The target is the substrate-binding subunit of an HI0074 family nucleotidyltransferase from a Bdellovibrionales bacterium, or possibly one domain of it. The site was a mostly helical surface with a nonpolar middle and polar, often charged edges. The binder was a 112-residue nanobody, numbered sequentially along its chain. All structures and binding effects described here were computed rather than measured.

Target sequence: MAKVSLIEYEKALSTLNESLELYRNSGSGSVEQRAFRDTCIQRFEFCVELAWKVSKKVMGTGSTAPKMVIREMAQNNFIDNPQLWLSFVDARNKSSHTYDEDIAAEVFTVVKMFPQEGVRLLESLKAR

Starting nanobody: EVQLVESGGGLVQAGGSLRLSCVASGIDISKVSLAWYRQPPGNERDWVATIMGRKTNYADSVKGRFTVSRDNAKNTLYLQMNSLEPEDTATYYCWDITNQIWGQGTLVTVSS

Predicted structure:
Amino acid sequence: MAKVSLIEYEKALSTLNESLELYRNSGSGSVEQRAFRDTCIQRFEFCVELAWKVSKKVMGTGSTAPKMVIREMAQNNFIDNPQLWLSFVDARNKSSHTYDEDIAAEVFTVVKMFPQEGVRLLESLKAR
Amino acid sequence: EVQLVESGGGLVQAGGSLRLSCVASGIDISKVSLAWYRQPPGNERDWVATIMGRKTNYADSVKGRFTVSRDNAKNTLYLQMNSLEPEDTATYYCWDITNQIWGQGTLVTVSS
Repeated sequence: MAKVSLIEYEKALSTLNESLELYRNSGSGSVEQRAFRDTCIQRFEFCVELAWKVSKKVMGTGSTAPKMVIREMAQNNFIDNPQLWLSFVDARNKSSHTYDEDIAAEVFTVVKMFPQEGVRLLESLKAR
Repeated sequence: EVQLVESGGGLVQAGGSLRLSCVASGIDISKVSLAWYRQPPGNERDWVATIMGRKTNYADSVKGRFTVSRDNAKNTLYLQMNSLEPEDTATYYCWDITNQIWGQGTLVTVSS
């Protein structure tokens, strides 16, 4: 069986980081900054989807629920922080409600935490 | 300019307690999300706890033993660490997630 490709996940992480850089370099409170925040949230959603789906393929598990796959990733030592990863899934699930500014701010805080943990997962997957 | 300064680290016996402080300047901590991370000797930084508004979240390894809190009047984030174990030995950092600013760290050493 061919080794599971990590290229899409790696590219998604890079694209998210680019969007976070654009956000950080935009004027505080500007229309542009809000647009970049929305882009970051979208790319974060894609990263979370790819993270658990590619991990599912690497582990060869039949689980179809994202939170179950996250727990299996911890059991298989791909991640050390399952509670943090469960919060990523929760934030991704809330992203359809980011028309509410309080929810958007909450989700975006989690988005800012993701790159560090997402890269750690990528390195764990590469080592297998 | 935003600055975070941790303090309260030191040498403590296993089973003991410490309270770490992170004093912020240049921001209002009531308006940002904050986290504690720790870096054990020779290892990467590991997530410990997050505080977002009134919501808190903890790593499984510290849940029930550590409590994150903040005092908005003092512009200070706290980490109360109880039932300390040798594996809690690390440099502890506070992180302003909102502004992406790290503190300089405070060393905690737990002896058996």

At the start, the binder's M52 (CDR2) lay against target T109 and V110, while W95 and I97 (CDR3) covered target M113. The framework also took part: W47 rested on target N81, Q83 and L84, and E44 and D46 formed salt bridges with target R120. Each trial edited the best design so far, called the baseline, and was compared with it.

## Trial 1: M52R

M52R, in CDR2, was predicted to bind worse. Methionine had packed against target T109 and V110, whereas the arginine variant could not be placed reliably. A charged side chain probably suited that uncharged patch poorly. The baseline stayed.

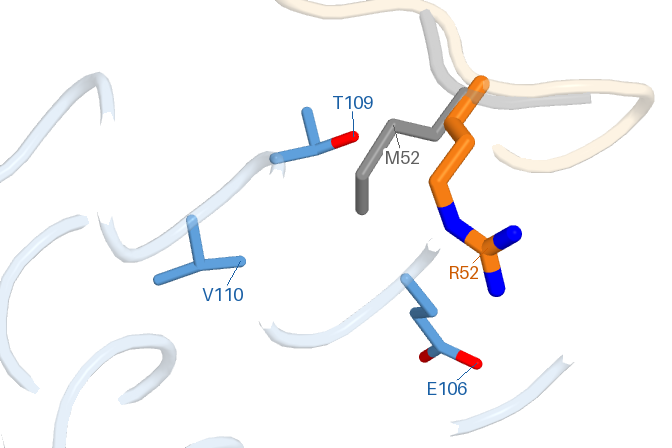
M52R laid onto the earlier pose near target E106, T109 and V110, with the old side chain gray, the new one orange and target residues blue. Only one of the repeated predictions is pictured each time, with dashes for its possible hydrogen bonds; the description keeps to bonds found in a majority of the models.

## Trial 2: M52V + N57L + I97L

M52V + N57L + I97L ranked far lower and was dropped. In CDR2, M52 had covered target T109 and V110, and N57 had grazed Q83, L84 and S87. In CDR3, I97 had rested on target T109 and M113. No dependable pose emerged, and the loss could not be assigned to any one edit.

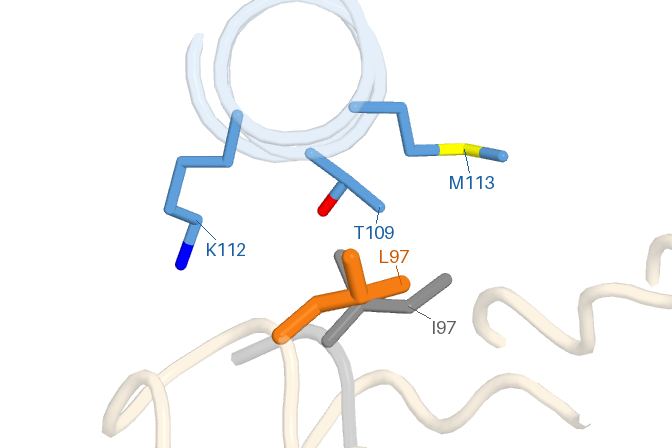
I97L with target T109, K112 and M113.

## Trial 3: Y58S

Y58S gave a much poorer predicted binder, so the baseline held. This CDR2 tyrosine had only brushed target Q83, yet the serine variant had no trustworthy pose. So faint a contact did not explain the loss.

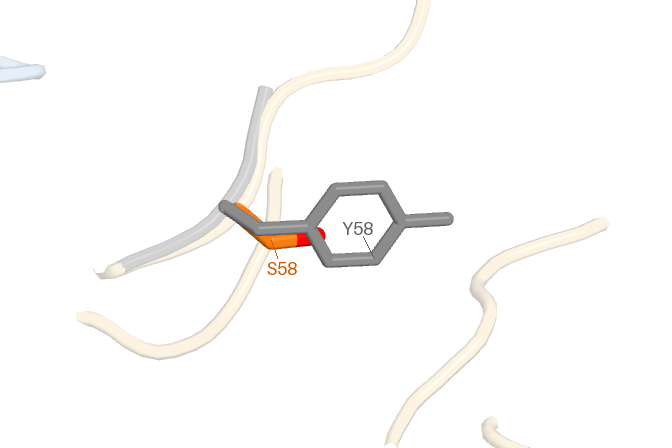
Y58S laid onto the earlier pose, with no target residue close enough to draw.

## Trial 4: T98E

T98E, in CDR3, was expected to enhance affinity greatly and became the baseline. Threonine had offered a backbone hydrogen bond to target K112. Glutamate kept it, adding a salt bridge to the same lysine and a hydrogen bond to target T109. The longer, acidic side chain plausibly complemented the lysine's charge. Elsewhere, binder Y37 gained a hydrogen bond to target Q116.

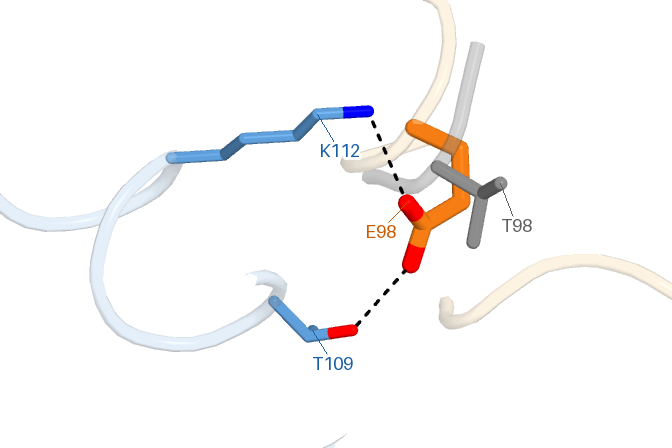
T98E with target T109 and K112.

## Trial 5: T50V

T50V ranked lower and was not kept. Threonine had hardly reached target M113, and valine, of similar shape but nonpolar, packed against it. Binder S33 and D60 gained hydrogen bonds to target T109 and Q83. However, binder Y37 lost its bond to Q116, W47 left N81 and M52 left V110. Those losses may have outweighed the gains.

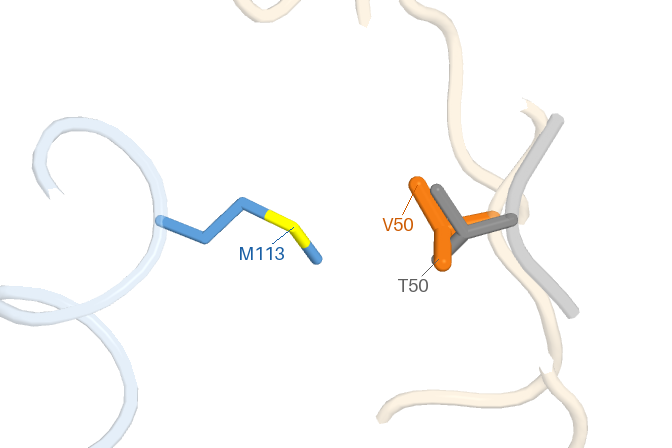
T50V with target M113.

## Trial 6: E98R

E98R was predicted to bind far worse and was discarded. Glutamate's salt bridge to target K112 was no longer possible, and the complex could not be modelled with confidence. Placing a long, positive side chain beside a lysine was the likely problem.

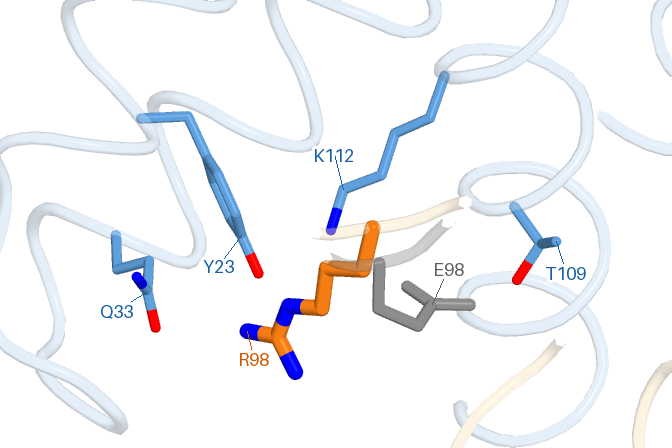
E98R laid onto the earlier pose near target Y23, Q33, T109 and K112.

## Trial 7: W95Q

W95Q was expected to reduce affinity, and tryptophan stayed. Its ring had packed on target M113, while glutamine made no lasting contact. Binder Y37 also lost its bond to target Q116, although the R45 backbone gained one there and D60 bonded to target Q83. The methionine seemed to favor a broad nonpolar partner.

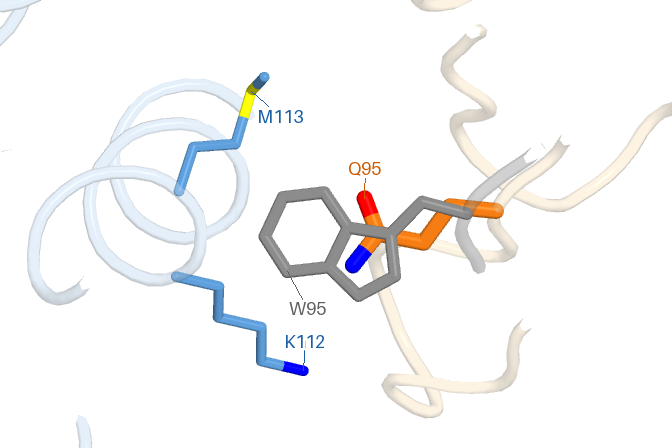
W95Q with target K112 and M113.

## Trial 8: Q100I

Q100I, in CDR3, ranked far below the baseline and was set aside. Glutamine had hydrogen-bonded to the backbone of target K112, which an isoleucine side chain cannot do, and the variant had no reliable pose. This edge of the site probably needed a polar residue.

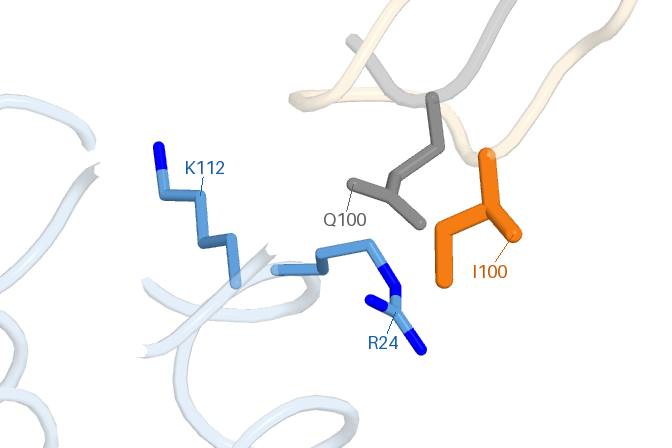
Q100I with target R24 and K112.

## Trial 9: E98Y

E98Y made a far poorer predicted binder, leaving glutamate in place. Where glutamate had engaged target T109 and K112, tyrosine yielded no convincing complex. It lacked the charge for a salt bridge, and its ring may also have been too bulky.

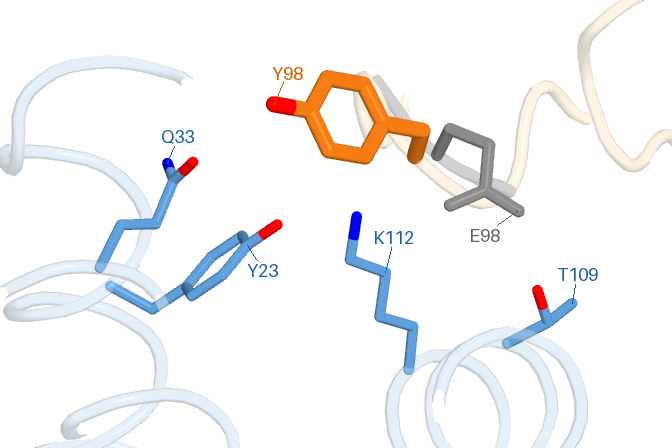
E98Y laid onto the earlier pose near target Y23, Q33, T109 and K112.

## Trial 10: T50Y

T50Y was predicted to bind better and was carried forward. Threonine had only skimmed target M113, but tyrosine packed against both L84 and M113. The ring apparently spanned a nonpolar gap that threonine and valine were too short to fill. Binder M52 also reached M113, and D60 gained a hydrogen bond to target Q83.

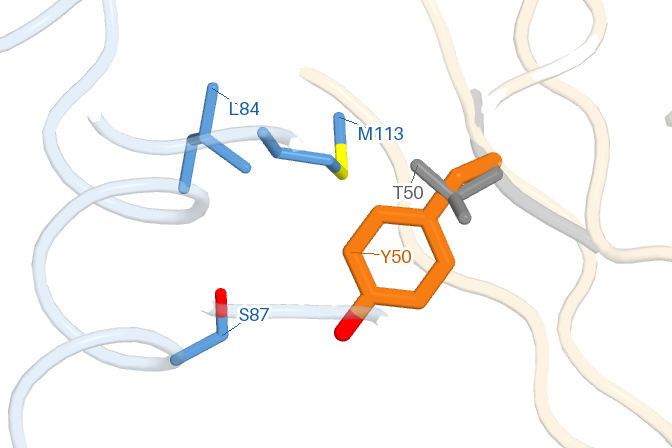
T50Y with target L84, S87 and M113.

## Trial 11: I97V

I97V ranked lower, so isoleucine remained. In this baseline it packed on target M113, whereas the smaller valine lay against T109, K112 and M113. The wider spread of contacts did not account for the outcome, though isoleucine's extra carbon may have given a snugger fit.

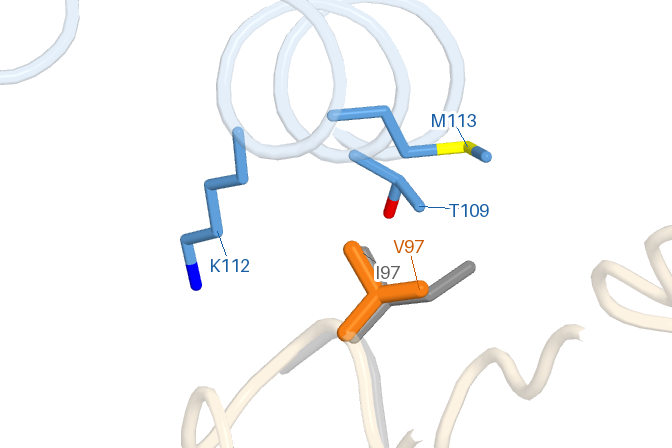
I97V with target T109, K112 and M113.

## Trial 12: Y50S + Y58K + I97V

Y50S + Y58K + I97V was expected to reduce affinity sharply and was not adopted. It removed the ring covering target L84 and M113, put a charge where Y58 had brushed target Q83, and shortened another partner of M113. The pose became uncertain. Thinner packing was a plausible cause, but the contributions could not be separated.

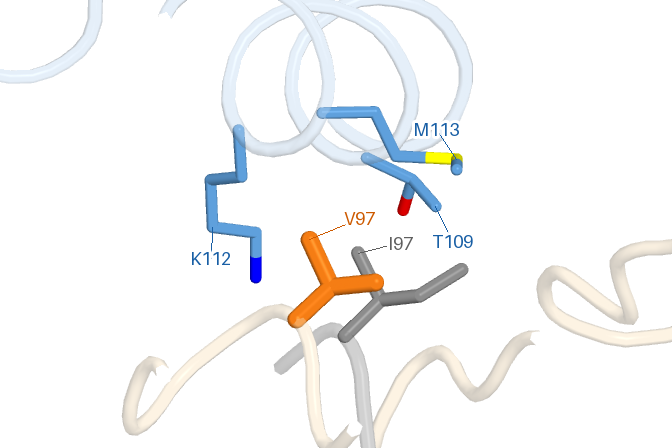
I97V, from the combined variant, with target T109, K112 and M113.

## Trial 13: M52Y

M52Y was a poorer predicted binder, and methionine was retained. It had covered target T109, V110 and M113, while tyrosine lay against A105 and E106 instead. Binder S33 and Y50 picked up contacts with T109 and V110, respectively, but D60 left target Q83 and E98 lost its bond to T109. The rigid ring seemed unable to settle where the flexible methionine had.

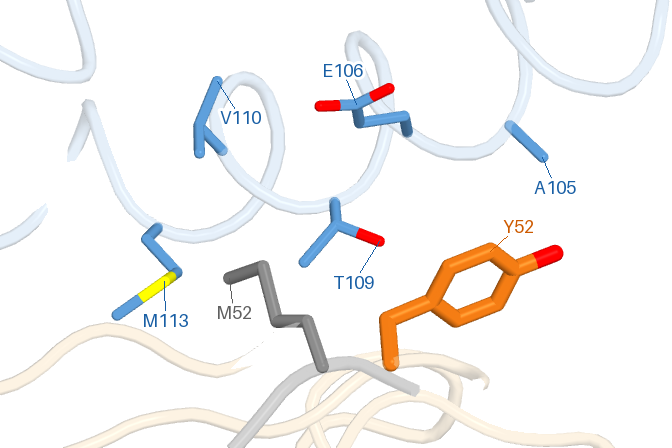
M52Y with target A105, E106, T109, V110 and M113.

## Trial 14: S33N + Y50F + Y58S

S33N + Y50F + Y58S ranked lower and left the baseline unchanged. In CDR1, serine had scarcely met target T109, whereas asparagine packed on it and formed a hydrogen bond. Phenylalanine preserved the packing on target L84 and M113, and S58 grazed Q83 as tyrosine had. The contacts revealed no cause. Y58S had been unfavorable alone, but that was on a different baseline.

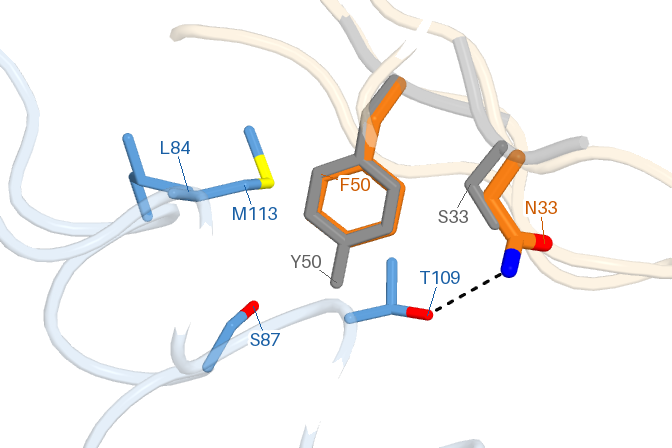
Y50F and S33N with target L84, S87, T109 and M113.

## Trial 15: Y50N + K55N + W95T

Y50N + K55N + W95T was predicted to bind much worse and was dropped. Both aromatic partners of target M113 gave way to small polar residues. In CDR2, replacing K55 removed a salt bridge to target E106, along with a like-charge encounter with target K94. No credible pose remained. Stripping the nonpolar center probably mattered, although no edit was isolated.

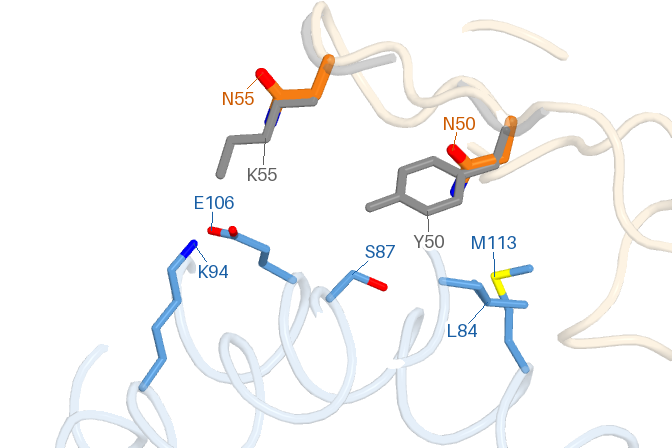
Y50N and K55N laid onto the earlier pose near target L84, S87, K94, E106 and M113.

## Trial 16: I97L

I97L ranked far lower and was not kept. Leucine retained the packing on target M113, adding contact with T109 and a backbone hydrogen bond to K112. Binder R45, W47 and Q100 gained contacts too, but Y37 lost its bonds to target Q116 and E117, and M52 left M113. Leucine branches farther from the backbone than isoleucine, which may have shifted the interface unfavorably.

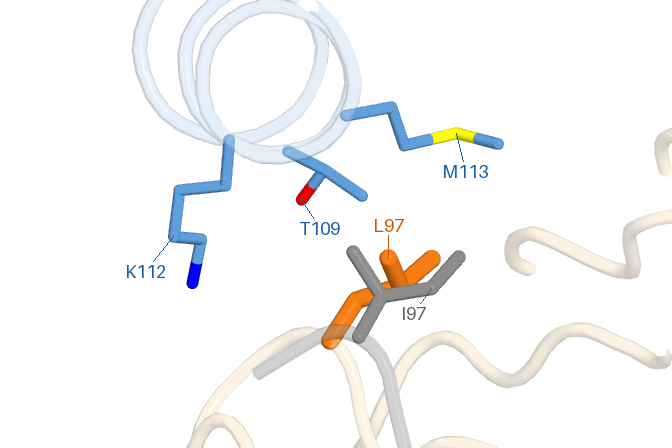
I97L alone, with target T109, K112 and M113.

## Trial 17: G53K

G53K, in CDR2, was expected to enhance affinity and became the baseline. Neither glycine nor lysine touched the target consistently. Nearby, binder S33 now packed on target T109, and M52 gained E106 while losing V110 and M113. A change in loop shape was possible, but the contacts did not explain the gain.

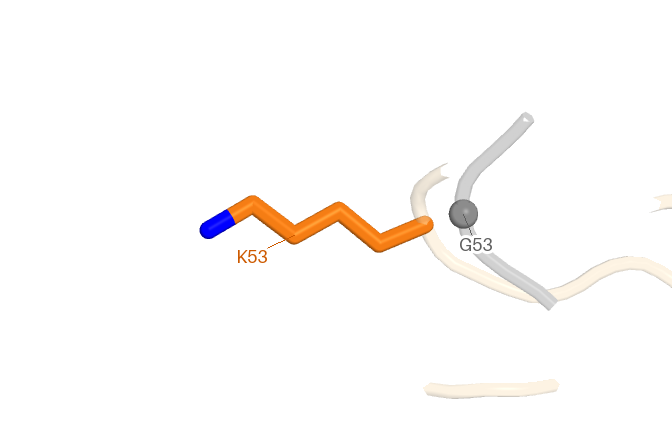
G53K, with no target residue close enough to draw.

## Trial 18: I29V + E98T + Q100D

I29V + E98T + Q100D was a better predicted binder and was adopted. Position 29, in CDR1, made no steady contact before or after. Restoring T98 gave up the salt bridge to target K112 and the bond to T109, but kept the backbone bond to K112. D100 lost glutamine's bond to the K112 backbone and only grazed target R24 and K112.

In the framework, the R45 backbone bonded to target Q116, while Y37 lost its bonds to Q116 and E117. Binder D46 bonded to target N81 and traded one acidic neighbor, D80, for another, E117. Aspartate at 100 may have replaced the negative charge lost at 98, but no single edit could be credited.

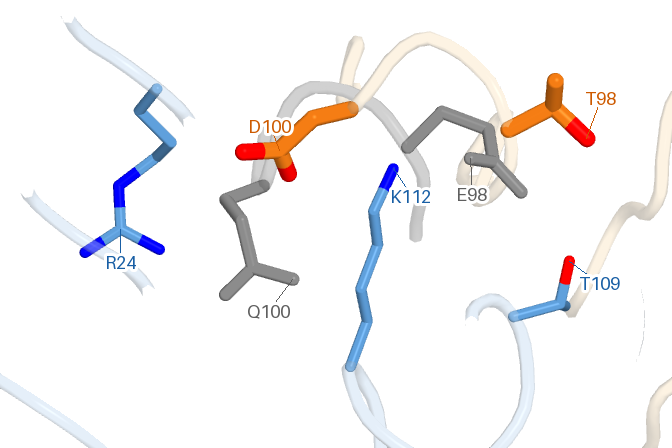
E98T and Q100D with target R24, T109 and K112.

## The best design

The design from trial 18 was the best overall. It differed from the start by I29V + T50Y + G53K + Q100D, was predicted to bind far better, and had a confidently modelled interface.

Final nanobody: EVQLVESGGGLVQAGGSLRLSCVASGIDVSKVSLAWYRQPPGNERDWVAYIMKRKTNYADSVKGRFTVSRDNAKNTLYLQMNSLEPEDTATYYCWDITNDIWGQGTLVTVSS

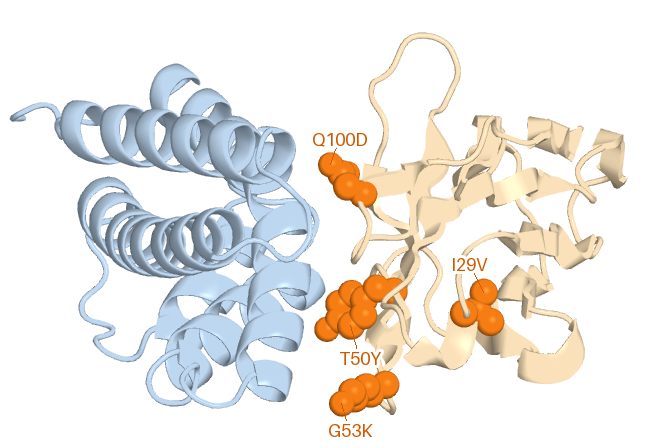
The whole final complex, with the target pale blue, the binder pale orange and side chains that differ from the start as orange spheres.

## What the target wanted

The predictions favored nonpolar cover for target L84, T109, V110 and M113. That meant aromatic residues at binder positions 50 and 95, a flexible methionine at 52, and isoleucine at 97 rather than valine or leucine. In the final model, Y50 also hydrogen-bonded to target S87, as did binder N57. The framework carried the other side of the interface, with W47 on target N81, Q83 and L84, acidic E44 and D46 paired with R120, and the R45 backbone bonded to Q116 and R120.

Near target K112, the predictions favored polar side chains and a negative charge: either E98 with Q100, or T98 with D100 in a design that also carried V29. Lysine at 53 and tyrosine at 58 were preferred for reasons the contacts left unclear. They argued against arginine or tyrosine at 52 or 98, isoleucine at 100, valine at 50, and trading the central aromatic rings for smaller polar residues. Added contacts alone were a poor guide, since several variants gained them and still ranked lower.